Biochemist: The target is a toxin from the Pseudomonas syringae group: MAEYRLAPAAERDLEAIWVYTFHEWGSTQANRYIDSITKVFTELAHSPKTAQTCDHIRAGYRRRSVGRHMIYFRVMPYGIAITRILHERMDAQSYI

Our starting minibinder has 63 residues: QDLAKLGGNFKTKEEARKIFPENSKKLTKIPEEAGKKGDKKLLREASKYYLKLDKNYNQIMAQ

Co-folded model of the target and the binder:
């Protein structure tokens, strides 16, 4: 069974996303948006090669967009490790 | 209400299906009330336990 695990920085990214979304659109939309992101984690754990490689940012990393964010992750023996979840306008090289 | 309990600790899929909707509903209402009061600490705790609830649900349901 493939699983996903979140690095501490990715956990903080998710919390920040929730808080921002809450202030913009309220708790229902914040929860719904988080659900959409974490559903993609489950999909990626099952089929990680469907995500684009991004070795130019960091060797061995892959990325997948969801909503306004980009999920950065690595393939691991247990499944995938989610390393960061950055807004699409952020410079990934500065944060990874 | 005890927010830590709302994050769930599911041992079976049946338990998760029963509890998740109830806890999700509470973790939707609490932040709205906290925002009205300007209670930033409560708001951050609610976000923390929703993320935990969502993670625990996804993990048990993926088994």
């Amino acid at each position: 069974m493939a699983e996903y695990r979140l690095a501490p920085a990715a956990e903080r990214d998710l919390e920040a996303i929730w808080v921002y979304t809450f202030h913009e659109w309220g708790s229902t939309q914040a929860n719904r948006y988080i659900d959409s992101i974490t559903k993609v984690f489950t999909e990626l754990a099952h089929s990680p090669k469907t995500a684009q490689t991004c070795d130019h940012i960091r060797a061995g990393y892959r990325r997948r967009s969801v909503g306004r964010h980009m999920i950065y992750f690595r393939v691991m023996p247990y499944g995938i490790a989610i390393t960061r979840i950055l807004h699409e306008r952020m410079d990934a090289q500065s944060y990874i | 209400q005890d927010l830590a309990k709302l994050g769930g600790n599911f041992k079976t899929k049946e338990e998760a299906r029963k509890i998740f909707p109830e806890n999700s509903k509470k973790l939707t209402k609490i932040p709205e009330e906290a925002g009205k009061k300007g209670d930033k600490k409560l708001l951050r705790e609610a976000s923390k336990y929703y993320l935990k609830l969502d993670k625990n649900y996804n993990q048990i349901m993926a088994q």

What does the site look like?

Structural biologist: It is mostly helical, with the target's hydrophobic Leu14, Trp18, Phe22 and Ile34 among polar Glu15, Ser27, Asn31, Asp35 and Thr38. Every structure and outcome here is computed, with no assay behind it. Each design mutates the parent sequence, the best binder so far.

Biochemist: Following L43K and R44S, how does predicted binding compare with the parent sequence?

Structural biologist: It is far worse. Binder Leu43 lay against target Trp18 and Phe22, and Arg44 formed a salt bridge with target Glu15. Either loss could matter, but the variant cannot be placed reliably.

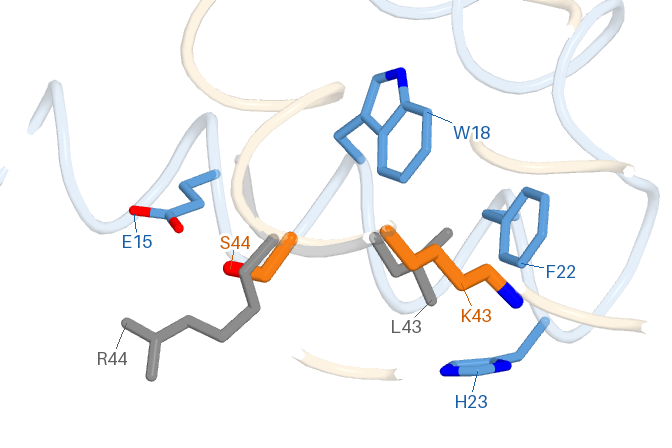
L43K and R44S overlaid on the parent's pose near target Glu15, Trp18 and Phe22, with old side chains gray, new ones orange and target residues blue. The close-ups each come from a single predicted structure, whose polar contacts are dashed; the description keeps to bonds found in a majority of the models.

Biochemist: Is E32K with R44I positive, negative or null for affinity?

Structural biologist: Strongly negative, by prediction. Binder Glu32 hydrogen-bonded to target Ser27. The new pose is uncertain, but lysine cannot accept hydrogen bonds as glutamate does, and isoleucine cannot form Arg44's salt bridge.

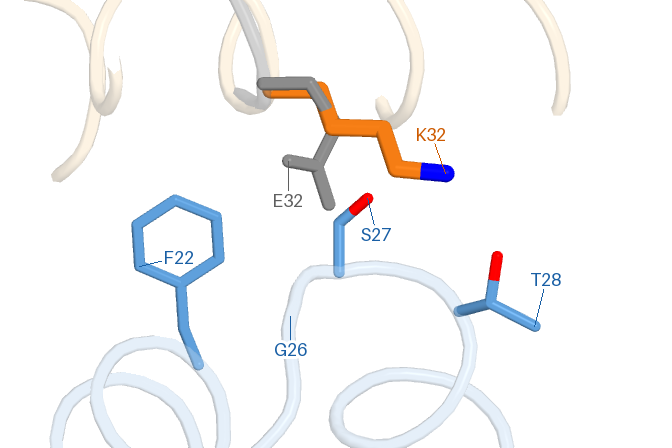
E32K overlaid on the parent's pose near target Phe22 and Ser27.

Biochemist: Rank T28L against the parent sequence.

Structural biologist: The parent is predicted to bind far more strongly. Binder Thr28 nestled against target Ser27 and hydrogen-bonded to target Asn31. Leucine is larger and lacks the hydroxyl, which may explain why no clear pose emerges.

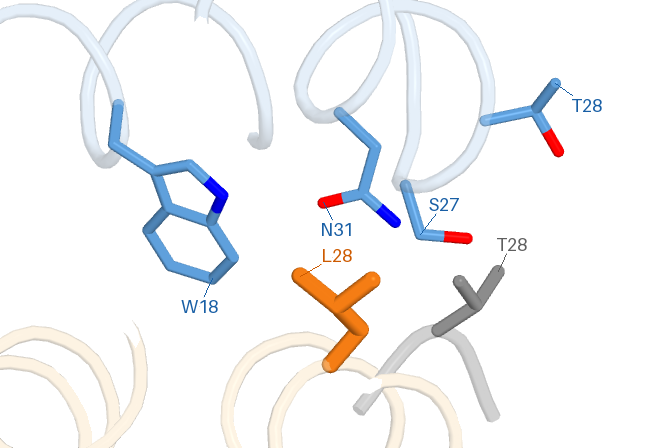
T28L near target Ser27, Thr28 and Asn31.

Biochemist: How does the binder compare after P31L?

Structural biologist: Its modelled binding is far worse. Binder Pro31 rested on target Trp18, Phe22 and Ser27. Leucine may not fit this interface as it stands, though the placement is too uncertain to tell.

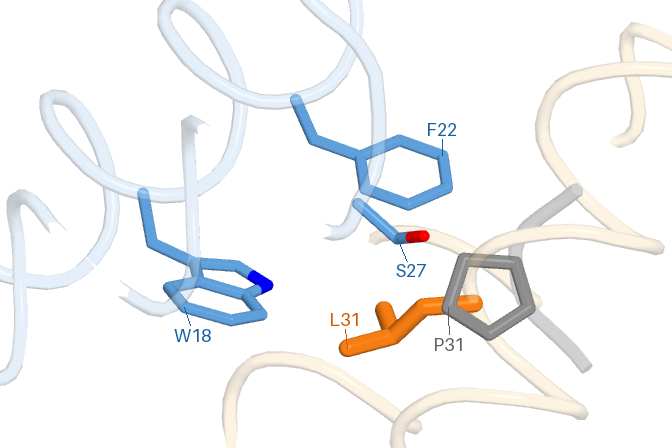
P31L near target Trp18, Phe22 and Ser27.

Biochemist: How would you rate S24L with Q63F?

Structural biologist: Strongly negative for predicted affinity. Binder Ser24 only grazed target Asn31, as Gln63 did target Met1. Such light contacts do not explain the drop.

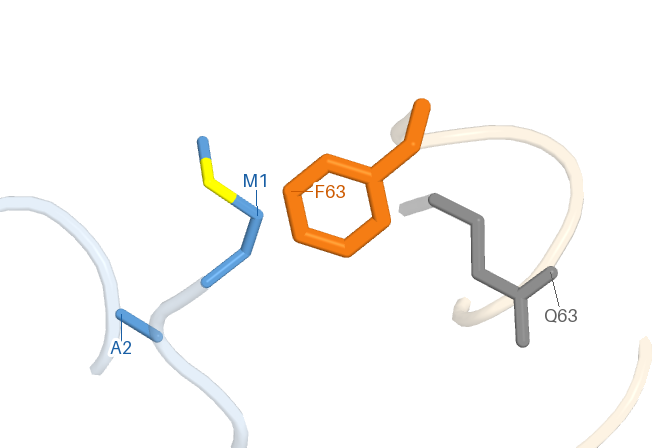
Q63F near target Met1 and Ala2.

Biochemist: Which is stronger, P31L with G38K or the parent sequence?

Structural biologist: The parent, by a wide predicted margin. Binder Gly38, in a loop, had no lasting target contact. P31L already fares badly alone here, and adding lysine does not rescue it.

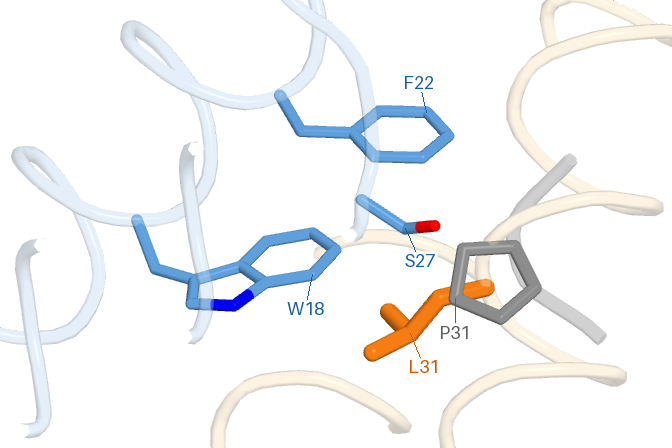
P31L beside target Trp18, Phe22 and Ser27.

Biochemist: Following Y50F and D54H, how does binding compare?

Structural biologist: It is predicted to be worse, with no dependable pose. Binder Tyr50 hydrogen-bonded to target Asp35, and Asp54 to target Thr38. This parent may need those polar links, but the mutations' effects cannot be separated.

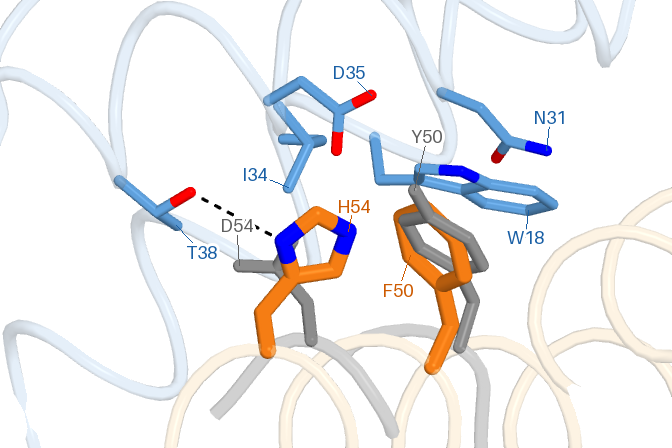
Y50F and D54H near target Ile34, Asp35 and Thr38.

Biochemist: Positive, negative or null for Y50S with Q63Y?

Structural biologist: Strongly negative, as computed. Binder Tyr50 lay across target Asn31, Ile34 and Asp35, which serine probably cannot cover. The mutation at the binder's tip could also contribute.

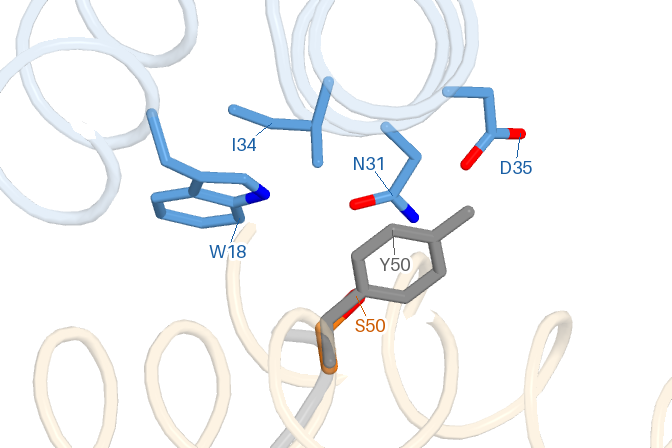
Y50S overlaid on the parent's pose near target Asn31, Ile34 and Asp35.

Biochemist: Where does S24H rank?

Structural biologist: The parent sequence is expected to bind more strongly, so we still hold the starting design. Histidine might crowd target Asn31, which serine merely brushed, but no trustworthy structure confirms that.

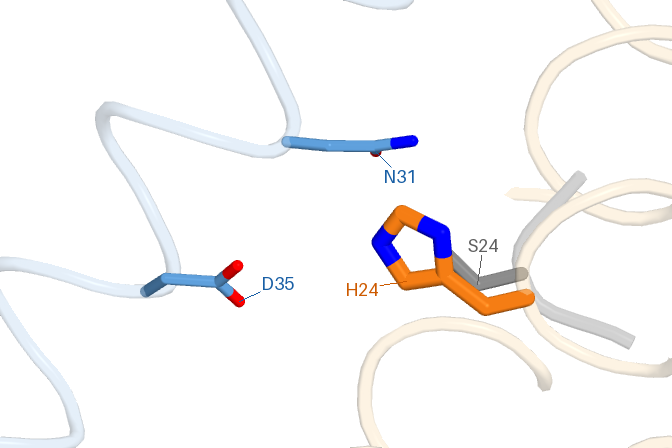
S24H near target Asn31 and Asp35.

Biochemist: How does the design with S47F and Y50F compare?

Structural biologist: It is predicted to bind far better and becomes the parent sequence. Binder Ser47 touched only target Trp18, whereas Phe47 also reaches Leu14, Glu15 and Ile34. Binder Phe50 stays against target Asn31 and Ile34 but loses the Asp35 hydrogen bond. Elsewhere, binder Lys55 gains a hydrogen bond to target Tyr4's backbone, while binder Leu51 and Asp54 lose some packing. Filling a hydrophobic hollow plausibly helps, though neither mutation is tested alone.

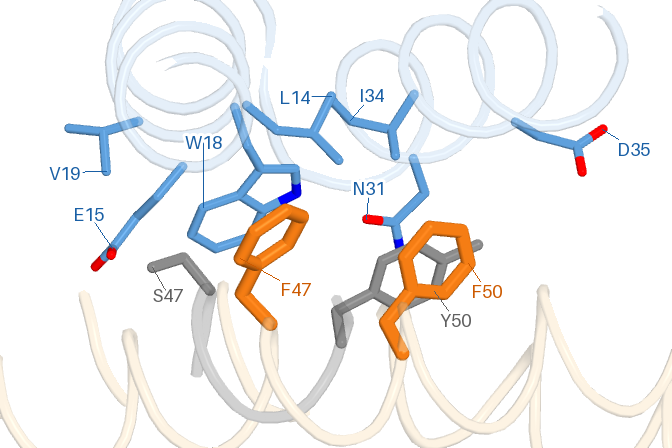
S47F and Y50F near target Leu14, Trp18, Asn31 and Ile34.

Biochemist: Rate R44K for affinity.

Structural biologist: Null, by prediction, so Arg44 stays. Lysine still leans on target Glu15 but lacks the salt bridge, suggesting that this parent can spare it.

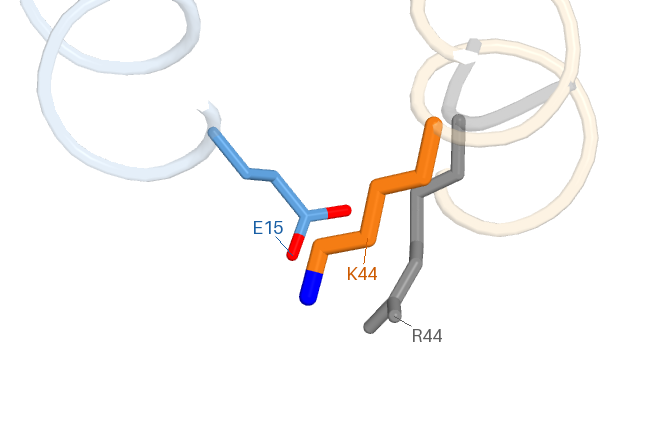
R44K beside target Glu15.

Biochemist: Rank F47V with D54Y against the parent sequence.

Structural biologist: The parent is modelled as far stronger. Valine probably cannot span target Leu14, Trp18 and Ile34 as Phe47 did, and tyrosine adds bulk near target Thr38. With the pose unresolved, either could be responsible.

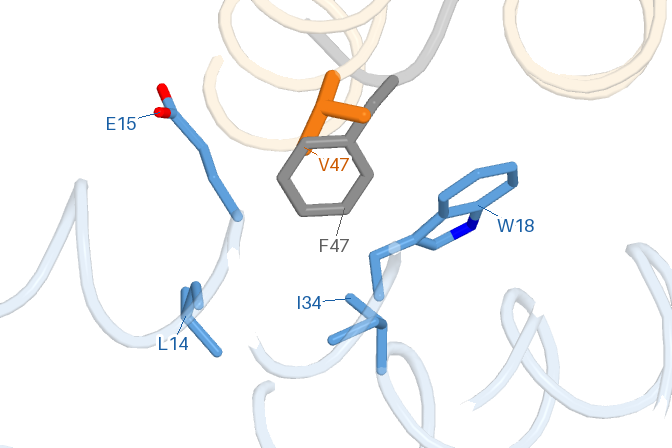
F47V near target Leu14, Trp18 and Ile34.

Biochemist: What happens to binding after E32H and F50L?

Structural biologist: It is predicted to be far worse. Binder Glu32 hydrogen-bonded to target Ser27, and Phe50 covered target Asn31 and Ile34. The replacements may match those surfaces poorly, though their own contacts are uncertain.

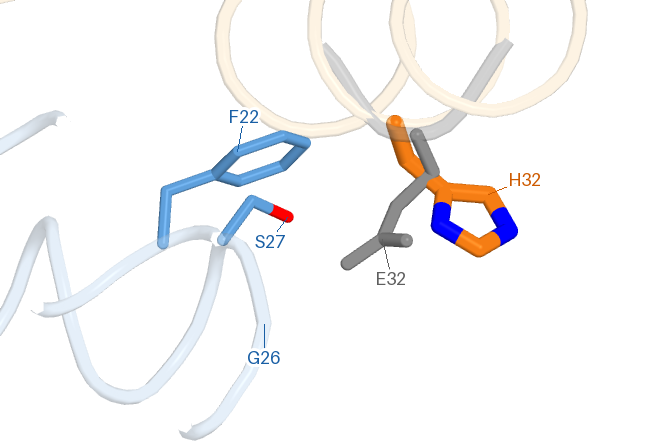
E32H overlaid on the parent's pose near target Phe22 and Ser27.

Biochemist: And your rating for F50N with A62Q?

Structural biologist: Strongly negative for computed affinity. Binder Ala62 made no consistent contact, so I suspect the small polar asparagine replacing a ring against target Ile34, though this design does not isolate it.

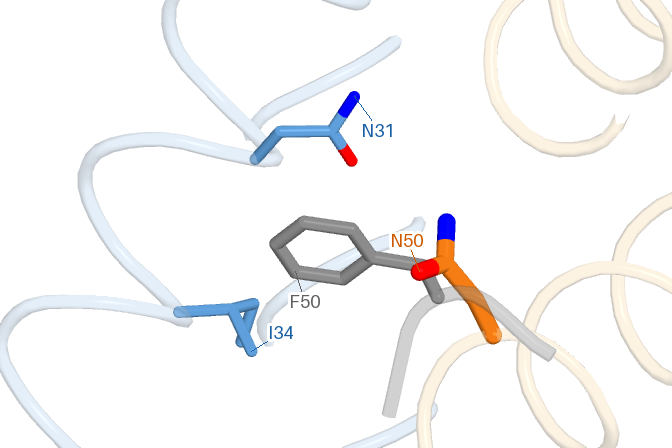
F50N near target Asn31 and Ile34.

Biochemist: How does P31L rank against the current parent sequence?

Structural biologist: The variant is predicted to be stronger and is carried forward. Binder Leu31 keeps proline's contact with target Trp18 but leaves Phe22 and Ser27. Binder Glu32 now meets target Phe22, and binder Leu43 reaches target Glu15 and Val19, while binder Leu27 and Thr28 lose backbone hydrogen bonds to the target. This mutation was strongly unfavorable before S47F and Y50F, so that pair may seat the binder in a way that accommodates leucine.

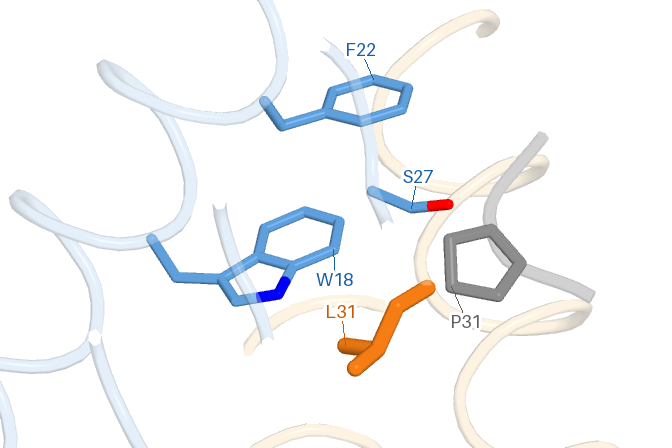
P31L with target Trp18, Phe22 and Ser27.

Biochemist: Following E32R, how does the binder compare?

Structural biologist: Its predicted binding is worse. Arginine still touches target Phe22 but loses glutamate's packing and hydrogen bond with target Ser27, which seems to prefer a carboxylate partner.

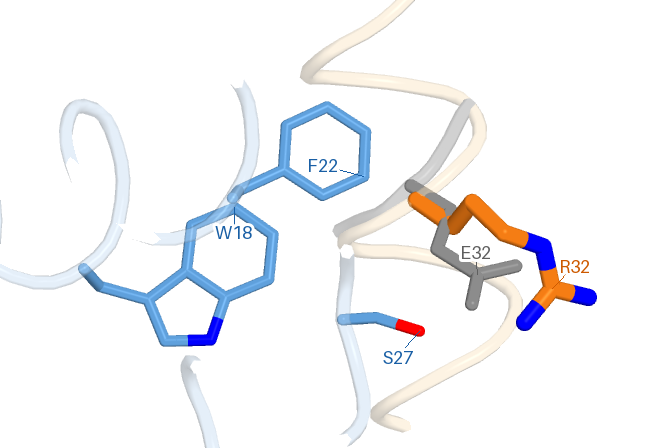
E32R near target Trp18, Phe22 and Ser27.

Biochemist: Is G35V with D54H positive, negative or null?

Structural biologist: Positive for predicted affinity, and both join the parent sequence. Binder Val35 rests on target Phe22, which glycine hardly reached. Binder His54 sits against target Asp35 and Thr38, giving up aspartate's hydrogen bond to Thr38 but probably relieving repulsion from Asp35. Binder Asn58 gains hydrogen bonds to target Thr38. Neither mutation earns sole credit, and D54H also appeared in an earlier losing pair.

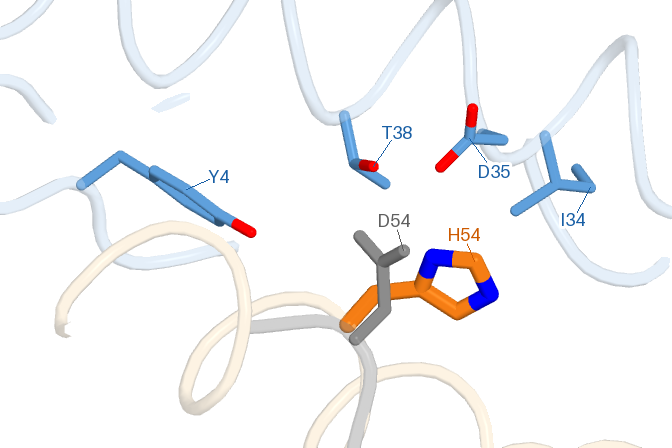
D54H near target Ile34, Asp35 and Thr38.

Biochemist: Which is stronger, R17K or the parent sequence?

Structural biologist: Neither; they are predicted to be about equivalent, so Arg17 stays. Neither side chain engages the target steadily.

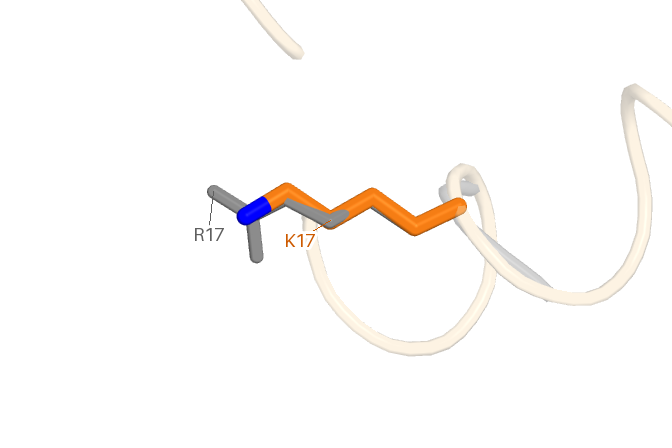
R17K, with no target residue near enough to draw.

Biochemist: Which design is best overall?

Structural biologist: The one carrying P31L, G35V, S47F, Y50F and D54H, predicted to bind far better than the start: QDLAKLGGNFKTKEEARKIFPENSKKLTKILEEAVKKGDKKLLREAFKYFLKLHKNYNQIMAQ

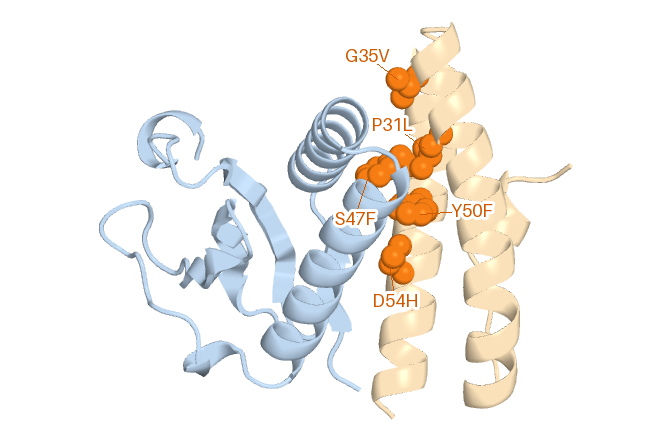
The final complex, with the target pale blue, the binder pale orange and side chains that differ from the start as orange spheres.

Biochemist: So what does this target want from a binder?

Structural biologist: The predictions favor hydrophobic packing edged with polar contacts. On the binder's third helix, that means aromatic Phe47 against target Leu14 and Trp18, Phe50 against target Asn31 and Ile34, and Leu43 against target Val19. Arginine or lysine suits position 44, facing target Glu15. On the second helix, they favor hydrogen-bonding Thr28 and Glu32, facing target Asn31 and Ser27 respectively.

Some preferences depend on context. Binder Leu31 helps only once Phe47 and Phe50 are present, and Val35 and His54 are supported as a pair, meeting target Phe22 and Asp35. The predictions disfavor leucine at binder position 28, a positive charge at 32 and added bulk at 24. Paired mutations also warn, less directly, against lysine at 43 and smaller side chains in place of the rings at 47 and 50.